Target, the Pcc1-like subunit of the KEOPS complex from *Methanomicrobium* sp. (possibly one domain of it): MKITGEISTQHTHPECVAKALDTDNMPYMKTAVRENTVVFTIESEKIRSVVATTDDYLMNLKIAQDMCEIEKDKKTAEKDRKHN

Starting binder, an antibody Fv with a heavy and a light variable domain: VH: EVQLVQSGAEVKKPGESLRISCKGSGYIFKYYFISWVRQMPGKGLEWMGRIIAATGGTNYSPSFQGHVTLSADKSISTAYLQWSSLKASDTAIYYCARHNFQRKSGEYSWGQGTLVTVSS VL: DIQMTQSPSSLSASVGDRVTITCRASQSIYNYLNWYQQKPGKAPKLLIYAASNLQSGVPSRFSGRLSGTDFTLTISSLQPEDFATYYCQQLFERPWTFGQGTKVEIK

Here is the predicted structure of the unmutated complex.
Amino acid sequence: MKITGEISTQHTHPECVAKALDTDNMPYMKTAVRENTVVFTIESEKIRSVVATTDDYLMNLKIAQDMCEIEKDKKTAEKDRKHN
Amino acid sequence: EVQLVQSGAEVKKPGESLRISCKGSGYIFKYYFISWVRQMPGKGLEWMGRIIAATGGTNYSPSFQGHVTLSADKSISTAYLQWSSLKASDTAIYYCARHNFQRKSGEYSWGQGTLVTVSS
Amino acid sequence: DIQMTQSPSSLSASVGDRVTITCRASQSIYNYLNWYQQKPGKAPKLLIYAASNLQSGVPSRFSGRLSGTDFTLTISSLQPEDFATYYCQQLFERPWTFGQGTKVEIK
């Protein structure tokens, strides 16, 4: 059995999110950025691996999204303070 | 400064329940994972599982699946390790470790450990 | 599950000696490996992350290297405070297993 999957999500800071996920060293998954979209793909012969990897990806995505929003907010606030 | 403060030593009998805690400070709790690590007397380190503080999602080592439960309370930055029925073989020191969701990060801190003794 | 085979189990060395500890992974884990130091009665302490990166505050006599599935921790000149047990841990695939440990004793 060969299983393939894809999850696409839209982000205001897609490059930040994709970089934070750092999936390059996982042999059966990839992440990519297309415009404002982060695309996750997975290919595996094991159902349990697909379920576990996808679950892990979605949890890390939540963290990465939150961190990338905070990082941009901090930079904007700091820039505004300097230009007062 | 990042600190993980674990609950105090426990002495229990087989069949009793127990919940031990790991309270974090000095960082944003929900952006990190908490792993639990067992060290039996005179033995090495064993990874038991981890909890994702942001979501409550858990993953267990097969050796501990069904024997322990991990949970967290974000409102007080605390992770828990729980047994519904202790065994004598659960006698060990239990560490919590806070680490970044990025696995190649150097953000990795340990609690002081909780000694659990299970004897008749 | 990925097995981490650590060697030696123990060693004795003199102050000033060069010490090398090895972990071998049962499959490729790229550089998803940490090294820890644990002194008696204390919690473990991170020394090296991502196979070769020295943690802040760790003396430069500690270094990590990898070649394929073989990982080494080197102490270039052993000091009295380096008496401890050292562990590797892979973080590539859950369960995130540890090596068995290497106890370093000072002669």

Residues are numbered sequentially along each chain as shown. The site on the target is mostly helical. One helical stretch offers apolar M59, I63, M67 and I70 alongside charged D55, D56, K62 and D66. Next to it lie A20, L21, T23 and D24, followed by the loop N25, M26, P27 and Y28.

In the starting design, heavy-chain Y31, F33, I52 and F101 pack on the apolar helix, and the side chain of heavy-chain Q102 hydrogen-bonds to the backbone of target A20. Light-chain F92 packs on target M26, while light-chain R94 forms a salt bridge with target D56.

The structures and binding outcomes here are all computed estimates; none has been measured. Each mutant is compared with the incumbent, the best design so far, and replaces it only if predicted to be better.

### Trial 1: heavy-chain F33→M

This substitution is in CDR-H1, where heavy-chain F33 packs on target I63. Methionine is also apolar, but flexible and without a ring.

Predicted binding is reduced, and the incumbent stays. The mutant's interface is not modelled reliably enough to list new contacts. Losing the aromatic ring may be what hurts.

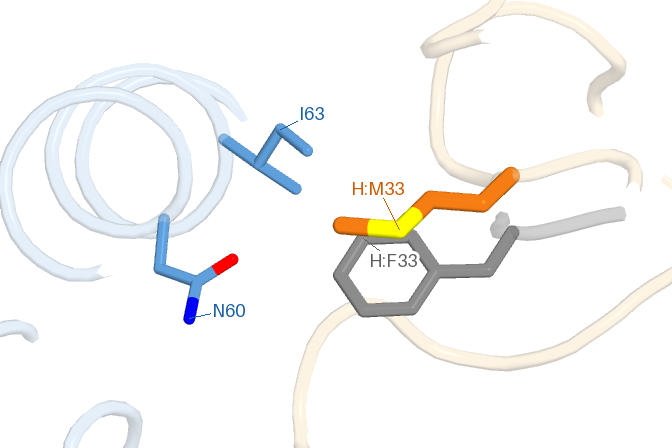
Heavy-chain F33→M, with the old side chain in gray, the new one in orange and target residues N60 and I63 in blue. Throughout, dashed lines are the polar contacts of just the one model drawn; the description keeps to bonds found in a majority of the models.

### Trial 2: heavy-chain F101→Y

Heavy-chain F101, in CDR-H3, packs on target N60, I63 and M67. Tyrosine keeps the ring and adds a hydroxyl.

The mutant ranks worse, so F101 remains. Its predicted placement is too uncertain to read contacts from. A plausible reason is that the added polar group sits poorly among apolar neighbors.

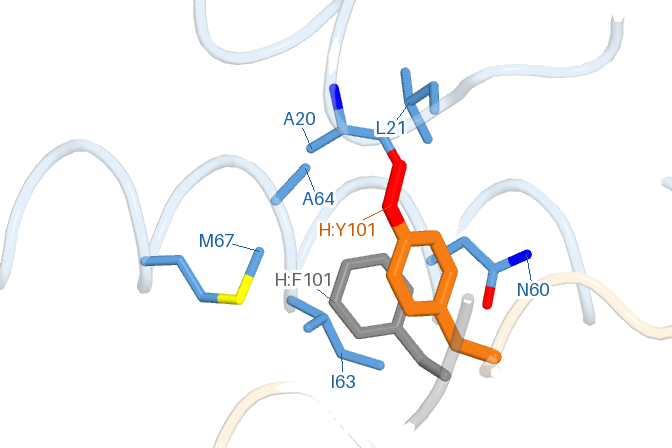
Heavy-chain F101→Y near target residues A20, L21, N60, I63, A64 and M67.

### Trial 3: heavy-chain F101→L

The same phenylalanine, with the same three target neighbors, is now replaced by a smaller, purely apolar side chain.

Again the modelled interaction gets weaker and the incumbent is kept. No dependable contacts are available for L101. Since leucine is as greasy as the site would seem to want, apolar character alone does not appear to be enough here.

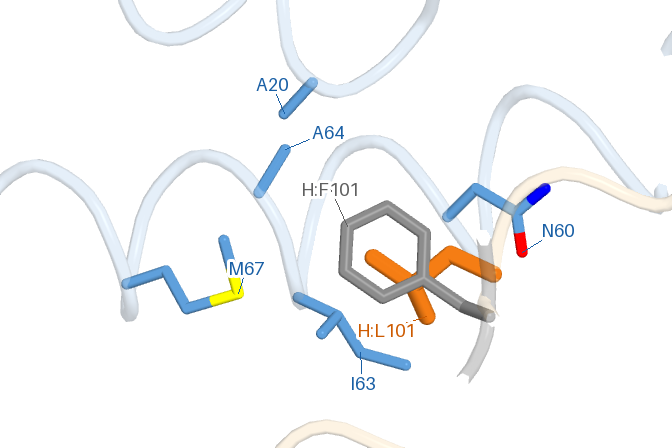
Heavy-chain F101→L near target residues A20, N60, I63, A64 and M67.

### Trial 4: light-chain Y32→H/F92→W

Both substitutions face the target's loop. Light-chain Y32, in CDR-L1, only grazes target N25; light-chain F92, in CDR-L3, packs on target M26. Histidine is smaller and more polar than tyrosine, and tryptophan is bulkier than phenylalanine.

The pair is predicted to destabilize the complex, and neither change is carried forward. With no trustworthy interface for the mutant, the loss cannot be assigned to either one.

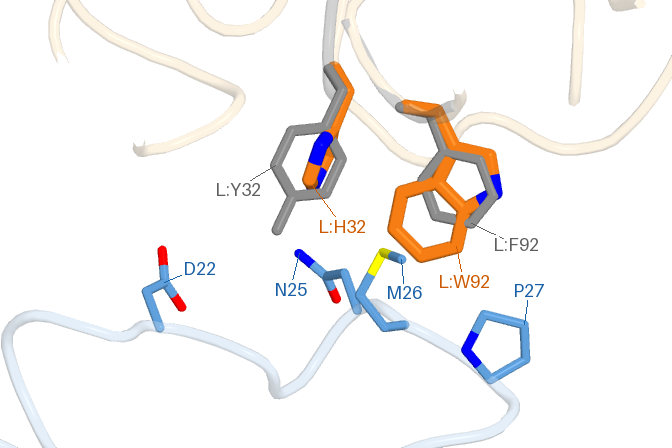
Light-chain Y32→H and F92→W, laid onto the earlier design's pose, near target residues D22, N25, M26 and P27.

### Trial 5: heavy-chain F33→M/light-chain Y30→F

Heavy-chain F33→M returns, now with a CDR-L1 substitution. Heavy-chain F33 packs on target I63, whereas light-chain Y30 makes only slight contact with target P27. The Y30 change removes just a hydroxyl.

This mutant ranks worse, leaving the incumbent in place. New contacts cannot be stated with confidence. F33→M also ranks worse alone, so it may account for the loss; the effect of Y30→F remains unknown.

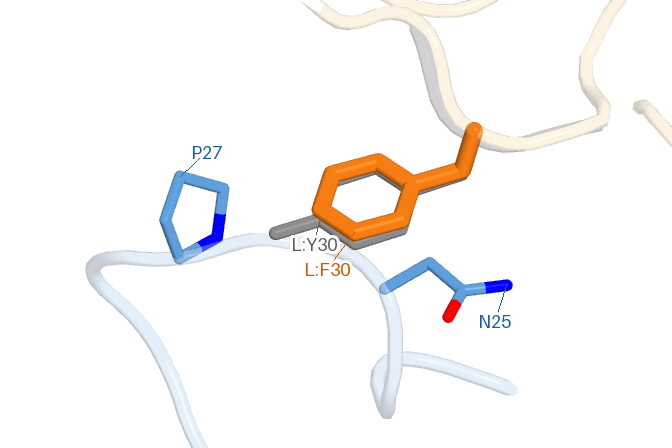
Light-chain Y30→F, laid onto the earlier design's pose, near target residues N25 and P27.

### Trial 6: light-chain Y30→N

Here light-chain Y30, lightly touching target P27, is changed by itself to a small, polar asparagine.

A predicted loss follows, and Y30 stays. The mutant's contacts are not resolved with confidence. Asparagine has no ring to lay against proline, which may explain the drop.

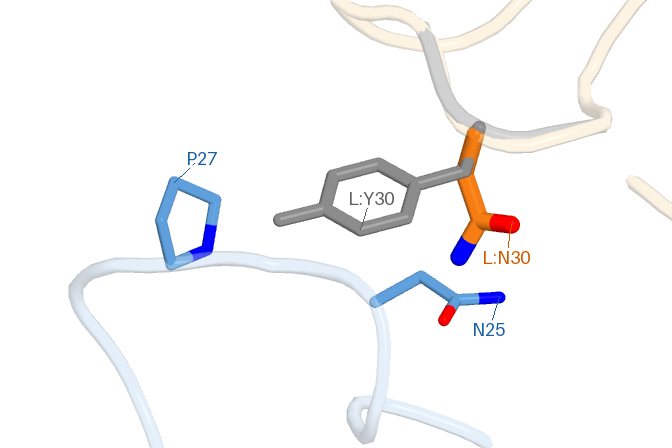
Light-chain Y30→N, laid onto the earlier design's pose, near target residues N25 and P27.

### Trial 7: heavy-chain F33→Y/F101→M

Two heavy-chain positions change together. F33 packs on target I63; F101 packs on target N60, I63 and M67. Tyrosine adds a hydroxyl at 33, and methionine puts a flexible, unbranched apolar chain at 101.

Predicted binding is improved by a large margin, and both substitutions enter the incumbent. Y33 now packs on target M59 and hydrogen-bonds to N60, while M101 packs on N60, I63 and A64. Elsewhere, heavy-chain N59 gains a hydrogen bond to target D55 and packing on M59, and light-chain Q27 hydrogen-bonds to target K46; heavy-chain I52 gives up M59. Tyrosine's ability to pack and hydrogen-bond at once probably helps, but the two changes are not separated.

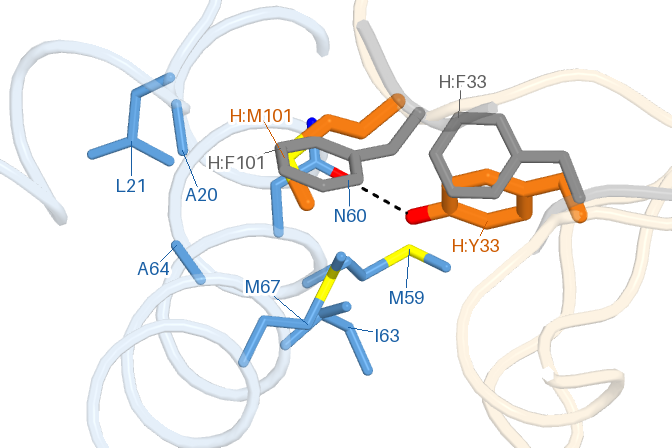
Heavy-chain F33→Y and F101→M near target residues A20, L21, M59, N60, I63, A64 and M67.

### Trial 8: heavy-chain A54→L

Heavy-chain A54, in CDR-H2, is a small residue that just reaches target I63. Leucine extends the apolar side chain.

The mutant ranks better and becomes the incumbent. L54 packs on target K62 and I63, Y33 adds packing on I63, and M101 adds A20. In exchange, Y31 loses I63 and Q102 loses its hydrogen bond to the A20 backbone. The likely gain is greater apolar contact from a larger side chain.

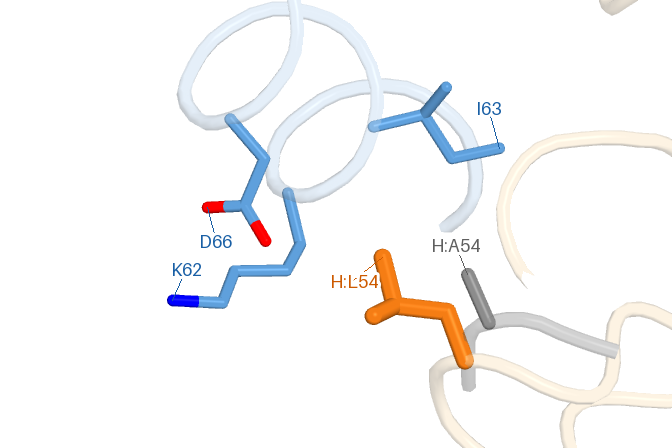
Heavy-chain A54→L near target residues K62, I63 and D66.

### Trial 9: heavy-chain M101→R

Heavy-chain M101 now packs on target A20, N60 and I63. Arginine is long too, but positively charged.

The modelled interaction gets weaker, and M101 is retained. R101 keeps all three packing contacts, and its side chain adds a hydrogen bond to the A20 backbone. However, heavy-chain R103 loses its salt bridge with target D24, a plausible source of the drop.

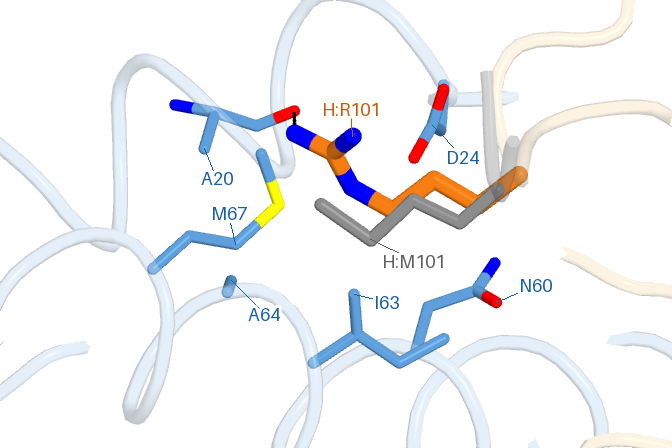
Heavy-chain M101→R near target residues A20, D24, N60, I63, A64 and M67.

### Trial 10: heavy-chain L54→V/Q102→R

Heavy-chain L54 packs on target K62 and I63; Q102 sits at the edge of A20 and T23. Valine shortens the first side chain, and arginine adds length and charge to the second.

Predicted binding is essentially unchanged, so the incumbent stands. V54 keeps K62 but not I63, while R102 packs on T23. The lost and gained contacts may offset each other.

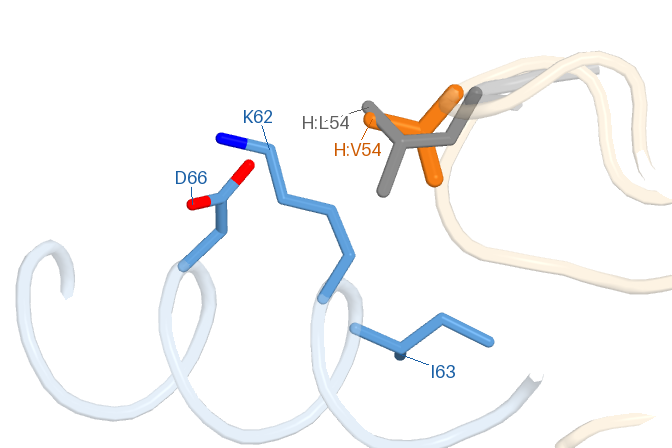
Heavy-chain L54→V near target residues K62, I63 and D66.

### Trial 11: light-chain Y30→H/Y32→W

Light-chain Y30 packs on target P27. The side chain of light-chain Y32 hydrogen-bonds to the N25 backbone, and the residue packs on M26. Both replacements are aromatic.

The mutant ranks about level with the incumbent and is not adopted. H30 still packs on P27; W32 packs on D24 and M26 without the hydrogen bond. Heavy-chain Q102 gains packing on T23, and heavy-chain R103 loses M26. Retained ring contacts may explain the small effect.

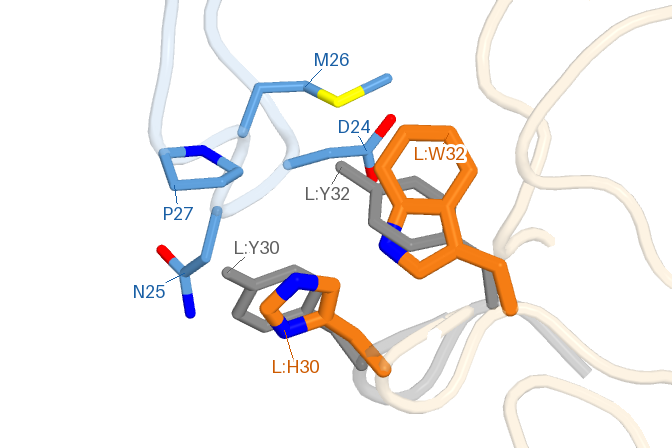
Light-chain Y30→H and Y32→W near target residues D24, N25, M26 and P27.

### Trial 12: light-chain F92→Y

Light-chain F92 packs on target M26 and Y28. This substitution adds only a hydroxyl.

No predicted change in binding results, and F92 stays. Y92 packs on the same two residues, consistent with the shared ring doing the work.

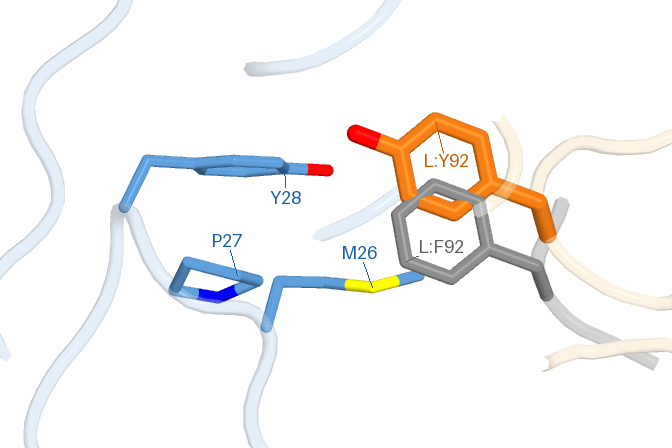
Light-chain F92→Y near target residues M26, P27 and Y28.

### Trial 13: heavy-chain G57→D/light-chain Y32→L

Heavy-chain G57, in CDR-H2, merely brushes target M59. Light-chain Y32 packs on M26 and hydrogen-bonds through its side chain to the N25 backbone. One change adds negative charge; the other swaps an aromatic residue for a smaller apolar one.

Together they are predicted to stabilize the complex, and both are carried forward. D57 packs on M59 and forms a salt bridge with K62, while L32 keeps M26 only. Heavy-chain K30 gains a salt bridge with D66, Y31 packs on I63 and L54 on D66; M101 loses A20, and both R103 and light-chain F92 lose M26. The opposite charges of D57 and K62 suggest one reason, though L32's share is unknown.

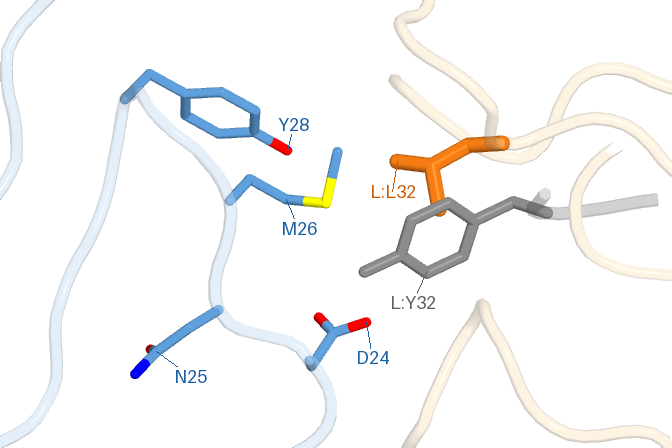
Light-chain Y32→L near target residues D24, N25, M26 and Y28.

### Trial 14: heavy-chain Y33→R/R103→Q

Heavy-chain Y33 packs on target M59 and I63 and hydrogen-bonds to N60. Heavy-chain R103 packs on D24, pairs with it through a salt bridge and a hydrogen bond from its own backbone, and hydrogen-bonds to Y28.

A large predicted loss follows, and the incumbent keeps both residues. Neither new side chain has a reliable placement. Glutamine cannot replace arginine's charge opposite D24, which may contribute, but the two effects cannot be divided.

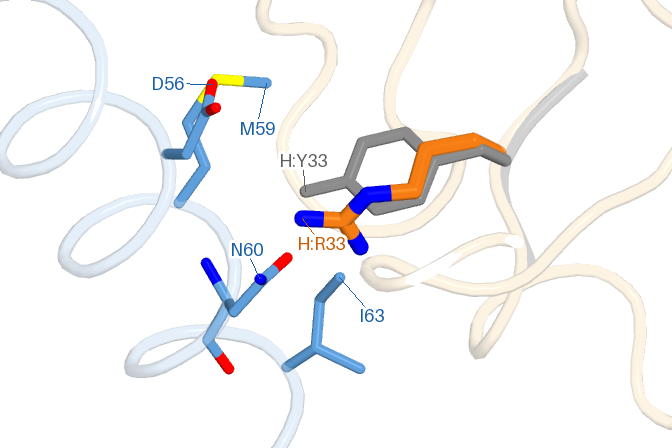
Heavy-chain Y33→R, laid onto the earlier design's pose, near target residues D56, M59, N60 and I63.

### Trial 15: heavy-chain I52→T/L54→F

Both positions lie in CDR-H2: I52 packs on target I63, and L54 on I63 and D66. Threonine is smaller and more polar than isoleucine; phenylalanine is bulkier than leucine.

The mutant ranks worse and is set aside. T52 packs on M59 instead of I63, whereas F54 keeps its contacts and adds K62. The contact list, fuller at 54, does not explain the loss.

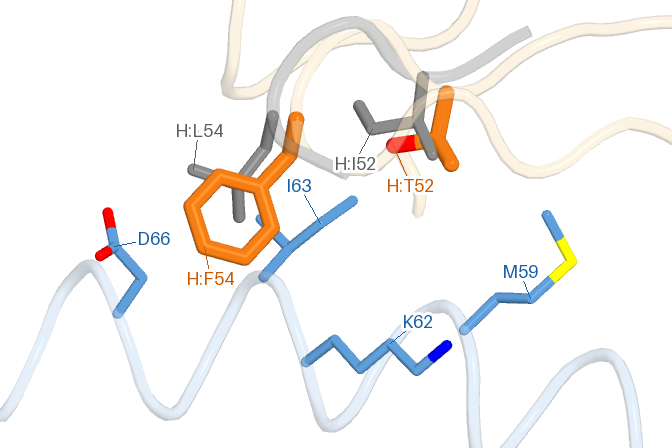
Heavy-chain I52→T and L54→F near target residues M59, K62, I63 and D66.

### Trial 16: heavy-chain N100→P/K104→R

In CDR-H3, heavy-chain N100 has no steady target contact, while K104 packs on target M26. Proline is more rigid; arginine preserves the positive charge.

Predicted binding holds steady, so neither substitution is adopted. P100 still makes no steady contact. R104's side chain hydrogen-bonds to the T23 backbone rather than packing on M26, and R103's side chain gains a hydrogen bond to the D24 backbone. These exchanges bring no net predicted benefit.

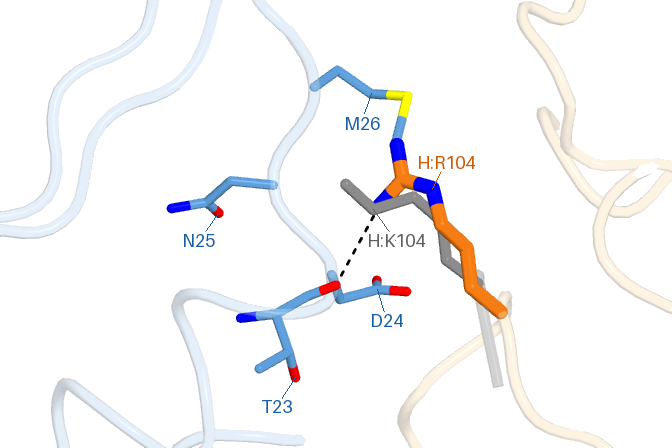
Heavy-chain K104→R near target residues T23, D24, N25 and M26.

### The final design

The best design is the incumbent from trial 13, carrying heavy-chain F33→Y, A54→L, G57→D and F101→M with light-chain Y32→L. It ranks far better than the start.

Final binder: VH: EVQLVQSGAEVKKPGESLRISCKGSGYIFKYYYISWVRQMPGKGLEWMGRIIALTGDTNYSPSFQGHVTLSADKSISTAYLQWSSLKASDTAIYYCARHNMQRKSGEYSWGQGTLVTVSS VL: DIQMTQSPSSLSASVGDRVTITCRASQSIYNLLNWYQQKPGKAPKLLIYAASNLQSGVPSRFSGRLSGTDFTLTISSLQPEDFATYYCQQLFERPWTFGQGTKVEIK

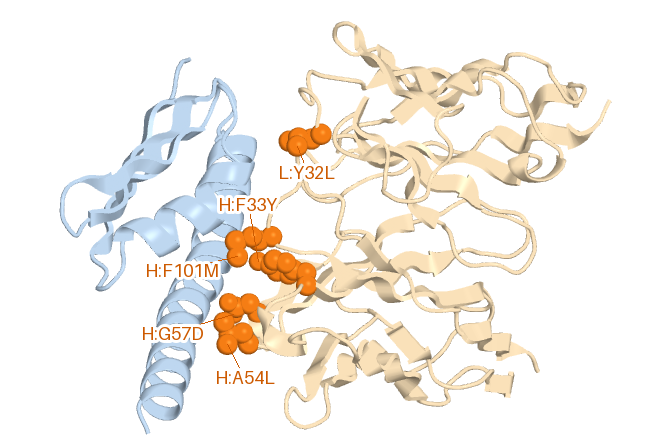
The whole final complex, with the target in pale blue, the binder in pale orange and the side chains that differ from the start as orange spheres.

### What this target wants from a binder

The predictions favor a heavy chain that covers the apolar helix and meets the charges around it. At heavy-chain 33, they favor tyrosine, which packs on M59 and I63 and hydrogen-bonds to N60; methionine ranks worse than the original phenylalanine, and arginine appears only in a much weaker pair. At 101, methionine is favored, though it arrived alongside Y33. Tyrosine and leucine fall short of phenylalanine there, and arginine falls short of methionine.

At heavy-chain 54, a mid-sized apolar residue suits I63: leucine beats alanine, valine is tolerated in a pair, and phenylalanine appears only in a losing pair. Charge should be matched. In the final model, heavy-chain K30 faces D66, R50 faces D56, D57 faces K62 and R103 faces D24, while light-chain R94 faces D55 and D56. Removing the charge at 103 is a risk, though it was tested only together with Y33→R.

The light chain covers the M26–Y28 loop. An aromatic residue is favored at 92, where phenylalanine and tyrosine are equivalent, and at 30, where asparagine does worse. Leucine at 32 belongs to a winning pair, so its own value is unproven. Above all, a longer contact list does not guarantee a better predicted binder, as R101 and F54 show.